# Side-chain swaps in a minibinder against COQ7

The starting design is a 65-residue helical minibinder aimed at the ubiquinone biosynthesis protein COQ7 from Bacillota.

Target sequence: MMNHILRLKEFYLLEMFQLTLYESQMGALQNEYIKHAYERMIELERHHVDFYKEIIIKYGEDVPIFSGGLASLAGHILGDVALDLTTAENRYKFGIAVETKAIEMYRTFIVENWEYPDIQKRAWHNMIDEEFHLLWYKDNLNHTTSLVQST

Starting binder: MSDDDDDDLDERVERAFREMMSATNEEEVEEAAERALSELDDDNPEVSFFLRFVLLPLKAYFRDR

A model of the two together, with the target as the first chain:
């Protein structure tokens, strides 16, 4: 019980970070195709955040508000120009790194929580969403100039 | 205990995190992360996890620049 509660809080922070990272990355864009793709990713990340918030509460725990605020701040800062991520290439490379680590975490989490079907099933859905985000980033890194001046 | 003590932990964590974000190379980000984690390890396990998570893509970013 306590180990998977800590894991749920860890995933809440991860998802808060991803949400604000993608919101900040989208906020600097003018290309409609790329903005629409980010809108879809952001919608999924909000559903991920809502799931972890709701399941933490369901288990009688407090959502880690201070820690979530720190994760959101990190996402905002890294999604802004702090690491020169406004170029399409750097944005996609960072997205690949983030999604790759998130997927690795999801694989471990699913195995560790095999005995909790409601958590495990949702974690599978969330991991598959991250796999599509990763594929999207990789494809766009390969075609940065063909989407035009997507910066 | 004073308000400065409560303030101390939150401000130290935030400062250490901002130091990680200000790093310009892989060595600087690792050093900032080690300072942040040394202040947190037993008291804030979900934050410690998050800092380790963020460290990995930051290191990859600097390594590939």
């Amino acid at each position: 019980m306590m180990n998977h509660i800590l894991r749920l809080k860890e995933f809440y922070l991860l998802e808060m970070f991803q949400l604000t990272l993608y919101e900040s990355q989208m906020g600097a864009l003018q290309n409609e195709y790329i903005k629409h793709a980010y809108e879809r990713m952001i919608e999924l990340e909000r559903h991920h955040v809502d799931f972890y918030k709701e399941i933490i509460i369901k288990y009688g725990e407090d959502v880690p508000i201070f820690s979530g605020g720190l994760a959101s701040l990190a996402g905002h800062i890294l999604g802004d120009v702090a690491l020169d991520l406004t170029t399409a290439e750097n944005r996609y490379k960072f997205g690949i790194a983030v999604e790759t680590k998130a997927i690795e975490m999801y694989r471990t989490f699913i195995v560790e929580n095999w005995e909790y079907p409601d958590i495990q099933k949702r974690a599978w859905h969330n991991m598959i969403d991250e796999e599509f985000h990763l594929l999207w980033y990789k494809d766009n890194l390969n075609h940065t100039t063909s989407l035009v001046q997507s910066t | 205990m004073s308000d400065d003590d409560d303030d101390d932990l939150d401000e130290r964590v935030e400062r250490a995190f901002r130091e990680m974000m200000s790093a310009t190379n892989e060595e600087e980000v690792e050093e900032a992360a080690e300072r942040a984690l040394s202040e947190l390890d037993d008291d804030n396990p979900e934050v410690s996890f998050f800092l380790r998570f963020v460290l990995l893509p930051l290191k990859a970013y600097f390594r590939d620049r």

Two binder helices lie against a largely hydrophobic, helical surface. Helix 2 sets Asp10, Val13, Phe17 and Met21 along the target's Phe66 to Leu78 stretch. Helix 4 runs from Pro45 to Tyr61 across the site, with Phe49, Phe50 and Phe53 in the middle.

All structures and binding changes here are computed, with nothing measured at the bench. Each variant is built on, and compared with, the best design so far, the incumbent. Swaps always refer to binder residues.

## Asp10Phe and Phe50Tyr

Asp10 on helix 2 touches the target's Phe66, while Phe50 on helix 4 sits among the target's Leu13, Phe17, Ala71 and Ala74. Our model suggests that the pair hinders recognition of the target. No reliable pose emerges, and either swap could be responsible. The starting design stays.

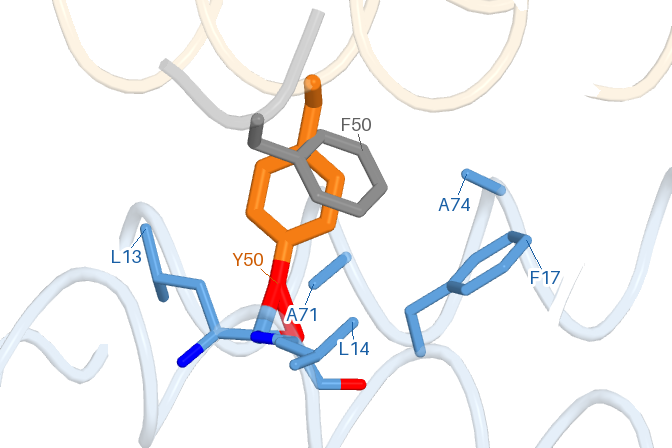
Phe50Tyr near the target's Leu13, Leu14, Phe17, Ala71 and Ala74, with the old side chain gray, the new one orange and target residues blue. Here and below, any dashes link polar atoms that lie close in one sampled model; the text counts only contacts that most of the models share.

## Phe50Tyr

This swap alone adds a hydroxyl to the ring in that same pocket. Once it is introduced, the design becomes a weaker binder in the prediction, again without a trustworthy pose. The nonpolar side chains there offer no hydrogen-bond partner, so burying a hydroxyl is probably costly.

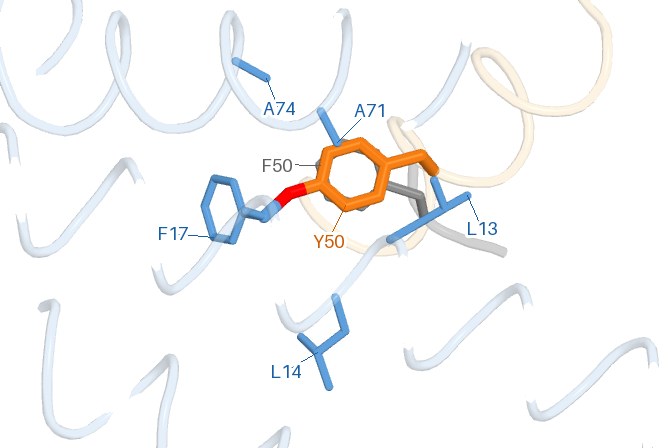
Phe50Tyr beside the target's Leu13, Leu14, Phe17, Ala71 and Ala74.

## Val47Ala, Phe49Ile and Phe62Leu

On helix 4, Val47 touches the target's Ser67, Phe49 meets its Glu10 and Met105, and Phe62 has no lasting contact. The triple variant is predicted to bind worse, and its placement is uncertain. All three side chains shrink, so lost packing is plausible, but the blame cannot be divided.

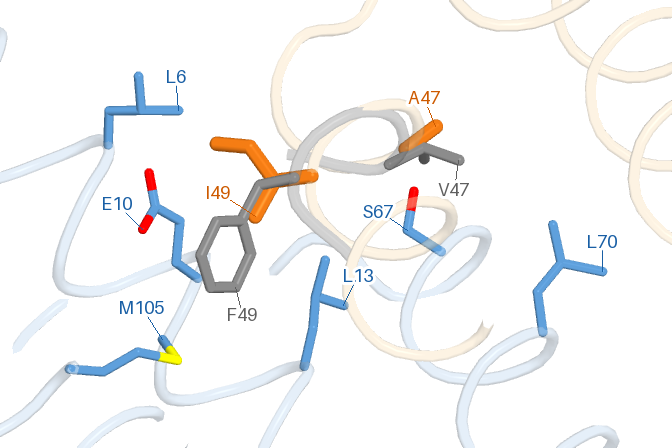
Phe49Ile and Val47Ala with the target's Leu6, Glu10, Leu13, Ser67, Leu70 and Met105.

## Phe17Leu and Glu46Leu

The binder's Phe17 rests on the target's Leu70 and Ala74, and Glu46, early in helix 4, touches the target's Leu13. Our model suggests that these swaps greatly enhance recognition, making this the new incumbent.

Leu17 keeps only Ala74, while Leu46 nestles against the target's Leu6, Lys9, Glu10, Pro64 and Ser67. The binder's Leu58 also picks up the target's Phe94. Leucine at 46 plausibly fills a partly greasy corner and removes a negative charge near Glu10, though neither swap is tested alone.

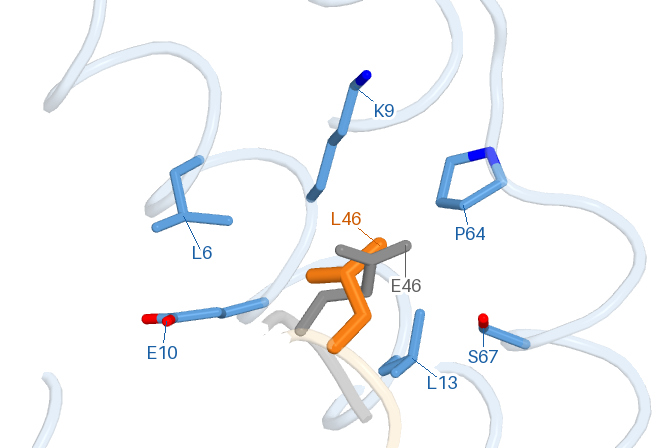
Glu46Leu among the target's Leu6, Lys9, Glu10, Leu13, Pro64 and Ser67.

## Asn44Ser

Asn44, in the loop before helix 4, has no stable contact with the target. With serine there, the design is expected to become a weaker binder, and the incumbent stands.

Ser44 makes no lasting contact either, yet the binder's Arg18 loses the target's Ile77 and Tyr61 loses the target's Phe94. Local contacts don't explain this; perhaps asparagine helps set the start of the helix.

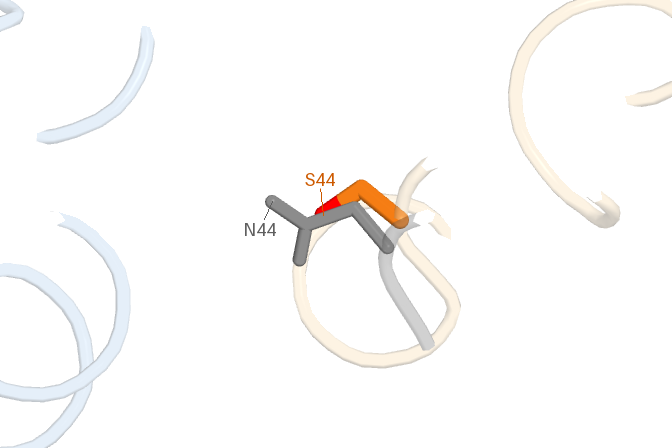
Asn44Ser, with the old binder overlaid on the new pose and no target residue close enough to draw.

## Glu14Lys

Glu14 on helix 2 lies against the target's Leu73 and Ile77. The Glu14Lys variant is predicted to bind about as well and is not kept. Lys14 retains Leu73, but both it and the binder's Arg18 lose Ile77. The contact probably relies on the side chain's carbon stem more than its charge.

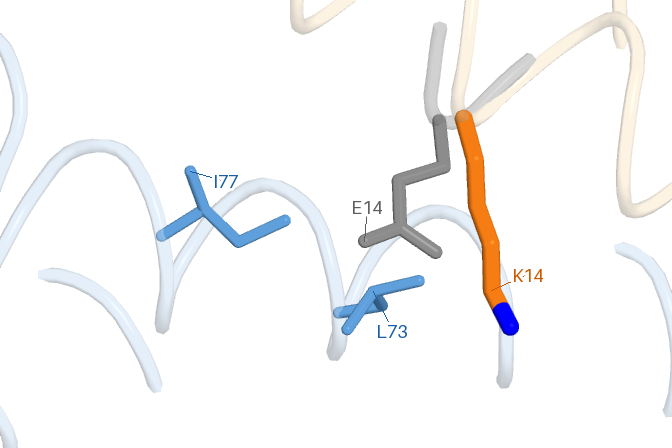
Glu14Lys next to the target's Leu73 and Ile77.

## Phe49Leu and Val54Met

Phe49 spans the target's Glu10 and Met105, and Val54 touches the target's Phe17. Our model suggests that the combination hinders recognition, so it is dropped.

Leu49 keeps Glu10 but trades Met105 for the target's Leu6. Met54 still meets Phe17, and the binder's Tyr61 gains the target's Lys93. The ring's reach to Met105 may be what is missed, although the bulkier methionine could contribute.

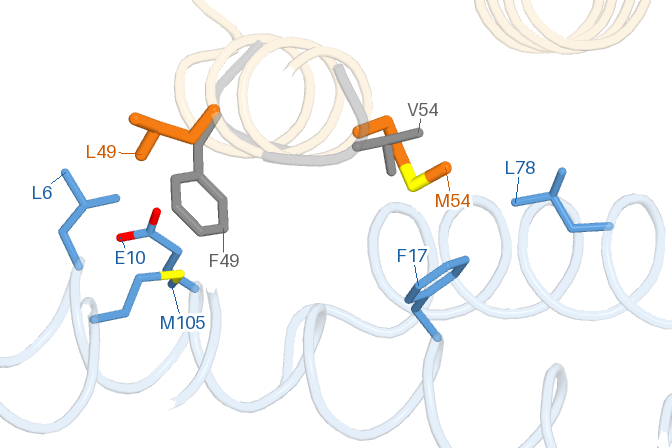
Phe49Leu and Val54Met with the target's Leu6, Glu10, Phe17, Leu78 and Met105.

## Asn44His, Pro57Tyr and Leu58Tyr

Asn44 is off the interface, Pro57 tucks against the target's Ala97, Val98 and Lys101, and Leu58 touches its Phe94. Once these swaps are introduced, modelled binding becomes far weaker, and the incumbent stays.

Neither His44 nor Tyr57 holds a contact, and Tyr58 shifts to the target's Leu78. The binder's Arg18, Val54 and Tyr61 also lose partners. Tyrosine may be too large for proline's niche, and removing proline could reshape the helix, but the three effects are entangled.

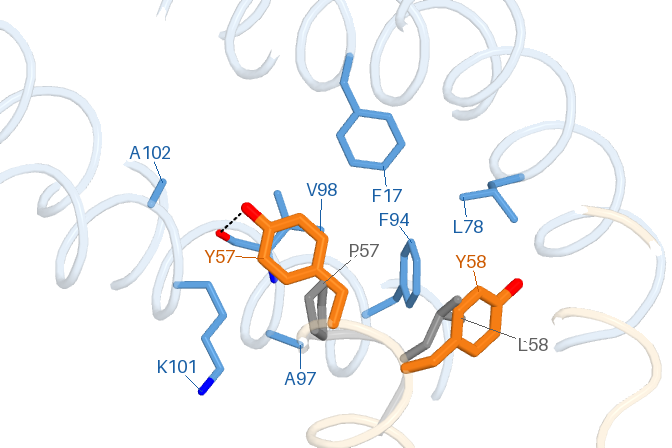
Pro57Tyr and Leu58Tyr near the target's Phe17, Leu78, Phe94, Ala97, Val98, Lys101 and Ala102.

## Arg18Tyr and Leu56Lys

Arg18 on helix 2 leans on the target's Ile77, and Leu56 on helix 4 leans on its Lys101. This variant is predicted to bind far worse, with no dependable pose, and is discarded. Repulsion between Lys56 and the target's lysine is a reasonable guess, though the tyrosine could also be at fault.

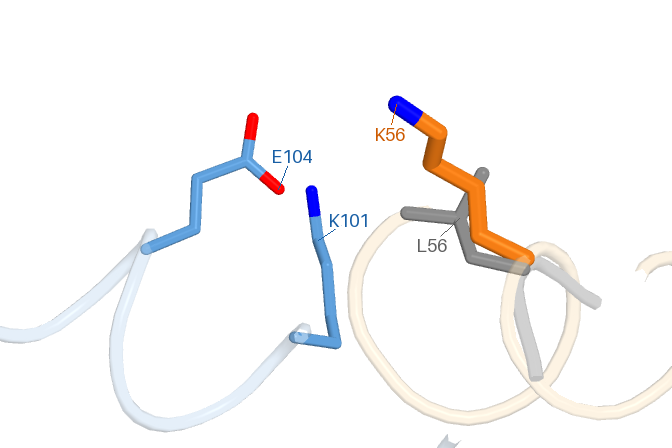
Leu56Lys near the target's Lys101 and Glu104.

## Leu17Ile, Val54Gln and Leu58Ile

Leu17, Val54 and Leu58 touch the target's Ala74, Phe17 and Phe94, respectively. Our model suggests that the three swaps strongly hinder recognition, so none is kept.

Ile17 adds the target's Ile77 and Leu78, and Ile58 also reaches Leu78. The binder's Tyr61 gains the target's Thr86, and the backbone at Asp64 hydrogen-bonds to the target's Lys93. Gln54, however, only grazes the target's Phe17, Ala74 and Leu78. A polar amide in that oily spot is the likeliest cost, outweighing the extra contacts.

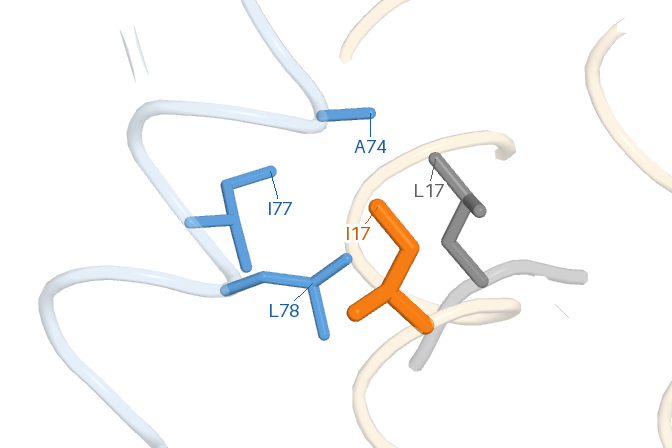
Leu17Ile against the target's Ala74, Ile77 and Leu78.

## Phe50Leu, Leu51Ile and Leu56Glu

Phe50 occupies the pocket of the target's Leu13, Phe17, Ala71 and Ala74, Leu51 makes no steady contact, and Leu56 meets the target's Lys101. Once these swaps are made, the design becomes a tighter predicted binder and takes over as incumbent.

Leu50 sits against the target's Leu70, Ala71 and Ala74, while the binder's Phe49 takes up the target's Leu13. Ile51 stays off the interface. Glu56 keeps Lys101, where its opposite charge may help, although no salt bridge is evident. The credit belongs to the set.

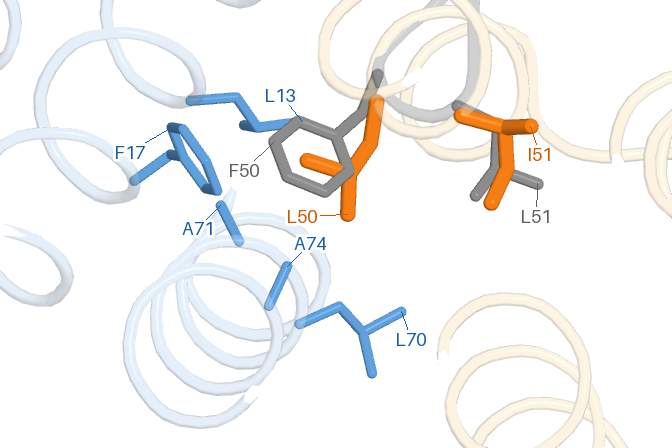
Phe50Leu and Leu51Ile with the target's Leu13, Phe17, Leu70, Ala71 and Ala74.

## Met21Tyr, Asn44Arg and Glu56Leu

Met21 on helix 2 covers the target's Ile77, Leu78 and Val81, Asn44 brushes its Ser67, and Glu56 meets its Lys101. This variant is expected to bind worse and is set aside.

Tyr21 trades Ile77 for the target's Ala82, Arg44 holds no contact, and Leu56 still touches Lys101. The binder's Leu46 gains the target's Leu13, but Leu58 loses the target's Leu78. Crowding at 21, a disturbed loop or the lost negative charge could each explain it.

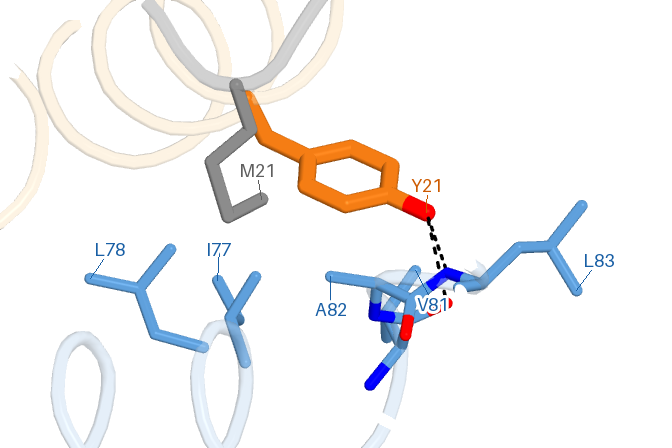
Met21Tyr beside the target's Ile77, Leu78, Val81, Ala82 and Leu83.

## Met21Ala

Here the methionine lying over the target's Ile77, Leu78 and Val81 is trimmed to a methyl group. Our model suggests that Met21Ala enhances recognition, and it becomes the incumbent.

Ala21 touches only the target's Ala82. The binder's Leu46 gains the target's Leu13 and Tyr61 gains its Lys93, while Leu50 lets go of Ala74. A small residue probably lets the helices settle more comfortably against the target.

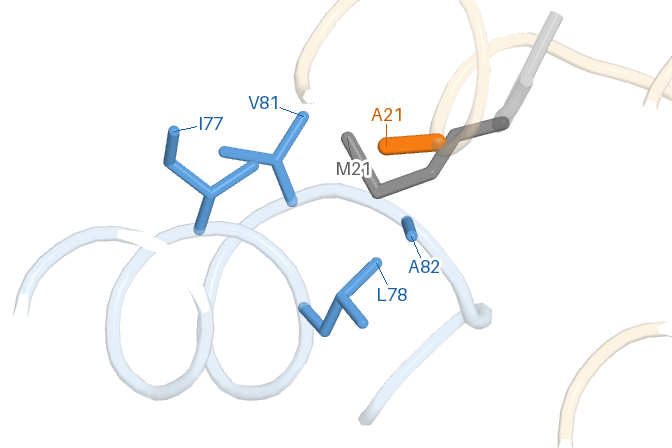
Met21Ala with the target's Ile77, Leu78, Val81 and Ala82.

## Leu9Lys and Phe49Asp

Leu9 on helix 2 touches the target's Phe66, and Phe49 now lies on its Glu10, Leu13 and Met105. Once both swaps are in, computed binding becomes weaker, so the incumbent remains.

Lys9 loses its partner, and Asp49 keeps only Glu10, putting two negative charges close together. Lost hydrophobic packing and repulsion likely outweigh the gains elsewhere, which include a salt bridge from the binder's Arg65 to the target's Asp84.

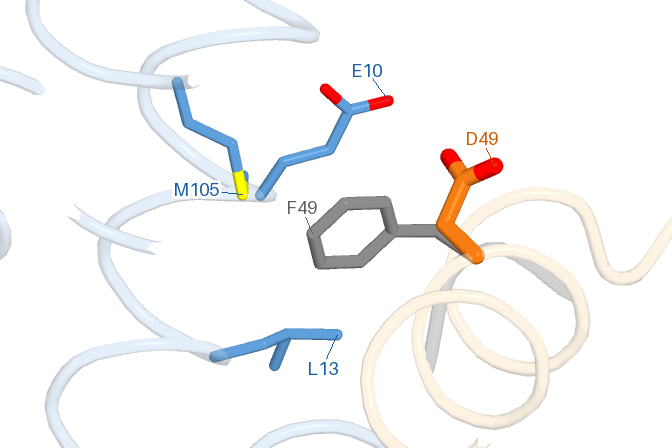
Phe49Asp near the target's Glu10, Leu13 and Met105.

## Ala21Leu and Tyr61Gly

Ala21 meets the target's Ala82, and Tyr61, late in helix 4, rests on its Leu83, Asn90, Lys93 and Phe94. The double variant is predicted to bind worse and is not carried forward.

Gly61 loses the whole patch. Leu21 reaches the target's Leu78 and Val81, and helix 2 exchanges several other contacts. Losing the ring is an obvious suspect, but renewed bulk at 21 may also hurt.

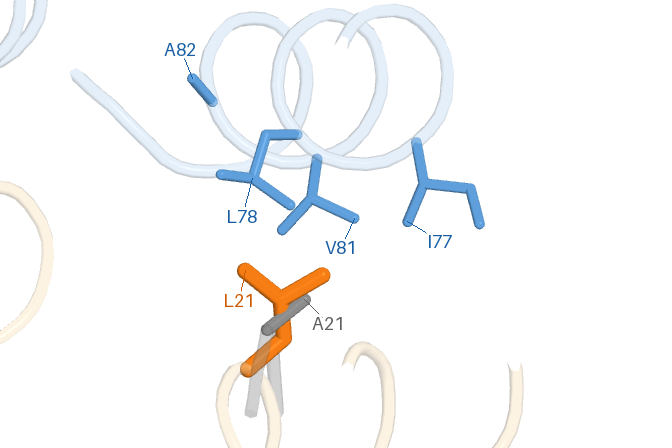
Ala21Leu beside the target's Ile77, Leu78, Val81 and Ala82.

## Leu50Ile

Leu50 sits on the target's Leu70 and Ala71. Our model suggests that Leu50Ile leaves recognition essentially unchanged, so leucine stays. Ile50 adds the target's Leu13 and Ser67, while the binder's Leu46 loses the target's Glu10. The pocket seems content with either aliphatic shape.

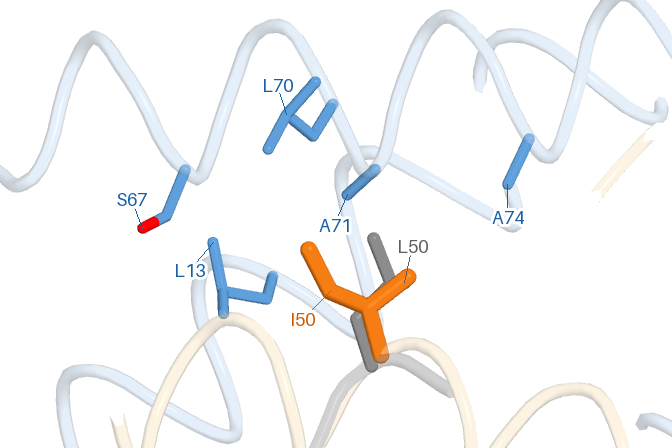
Leu50Ile among the target's Leu13, Ser67, Leu70, Ala71 and Ala74.

## What this target wants

The best design carries Phe17Leu, Met21Ala, Glu46Leu, Phe50Leu, Leu51Ile and Leu56Glu. It is predicted to bind far better than the start, with a confidently modelled interface.

Final binder: MSDDDDDDLDERVERALREMASATNEEEVEEAAERALSELDDDNPLVSFLIRFVLEPLKAYFRDR

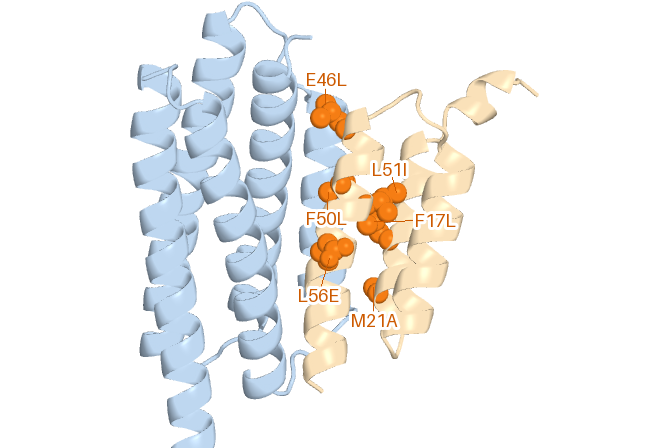
The final complex, with the target pale blue, the binder pale orange and side chains that differ from the start as orange spheres.

The predictions favor a hydrophobic face on binder helix 4. That means leucine at 46 for the corner by the target's Leu6 and Pro64, leucine or isoleucine at 50, and a compact nonpolar residue at 54. Phe49 and the unvaried Phe53 provide rings against the target's Met105, while Pro57, Leu58 and Tyr61 cover the region around its Phe94. Glutamate at 56 appears to suit the target's Lys101. On helix 2, they favor leucine at 17 and a small residue at 21, while 14 accepts either charge.

The clearest things to avoid are tyrosine at binder position 50 and serine in place of Asn44. Evidence from combined swaps also argues against an acid at 49, glutamine at 54, lysine at 56, and tyrosines at 57 and 58. Extra contacts alone do not reliably improve predicted binding; size and polarity have to suit the spot.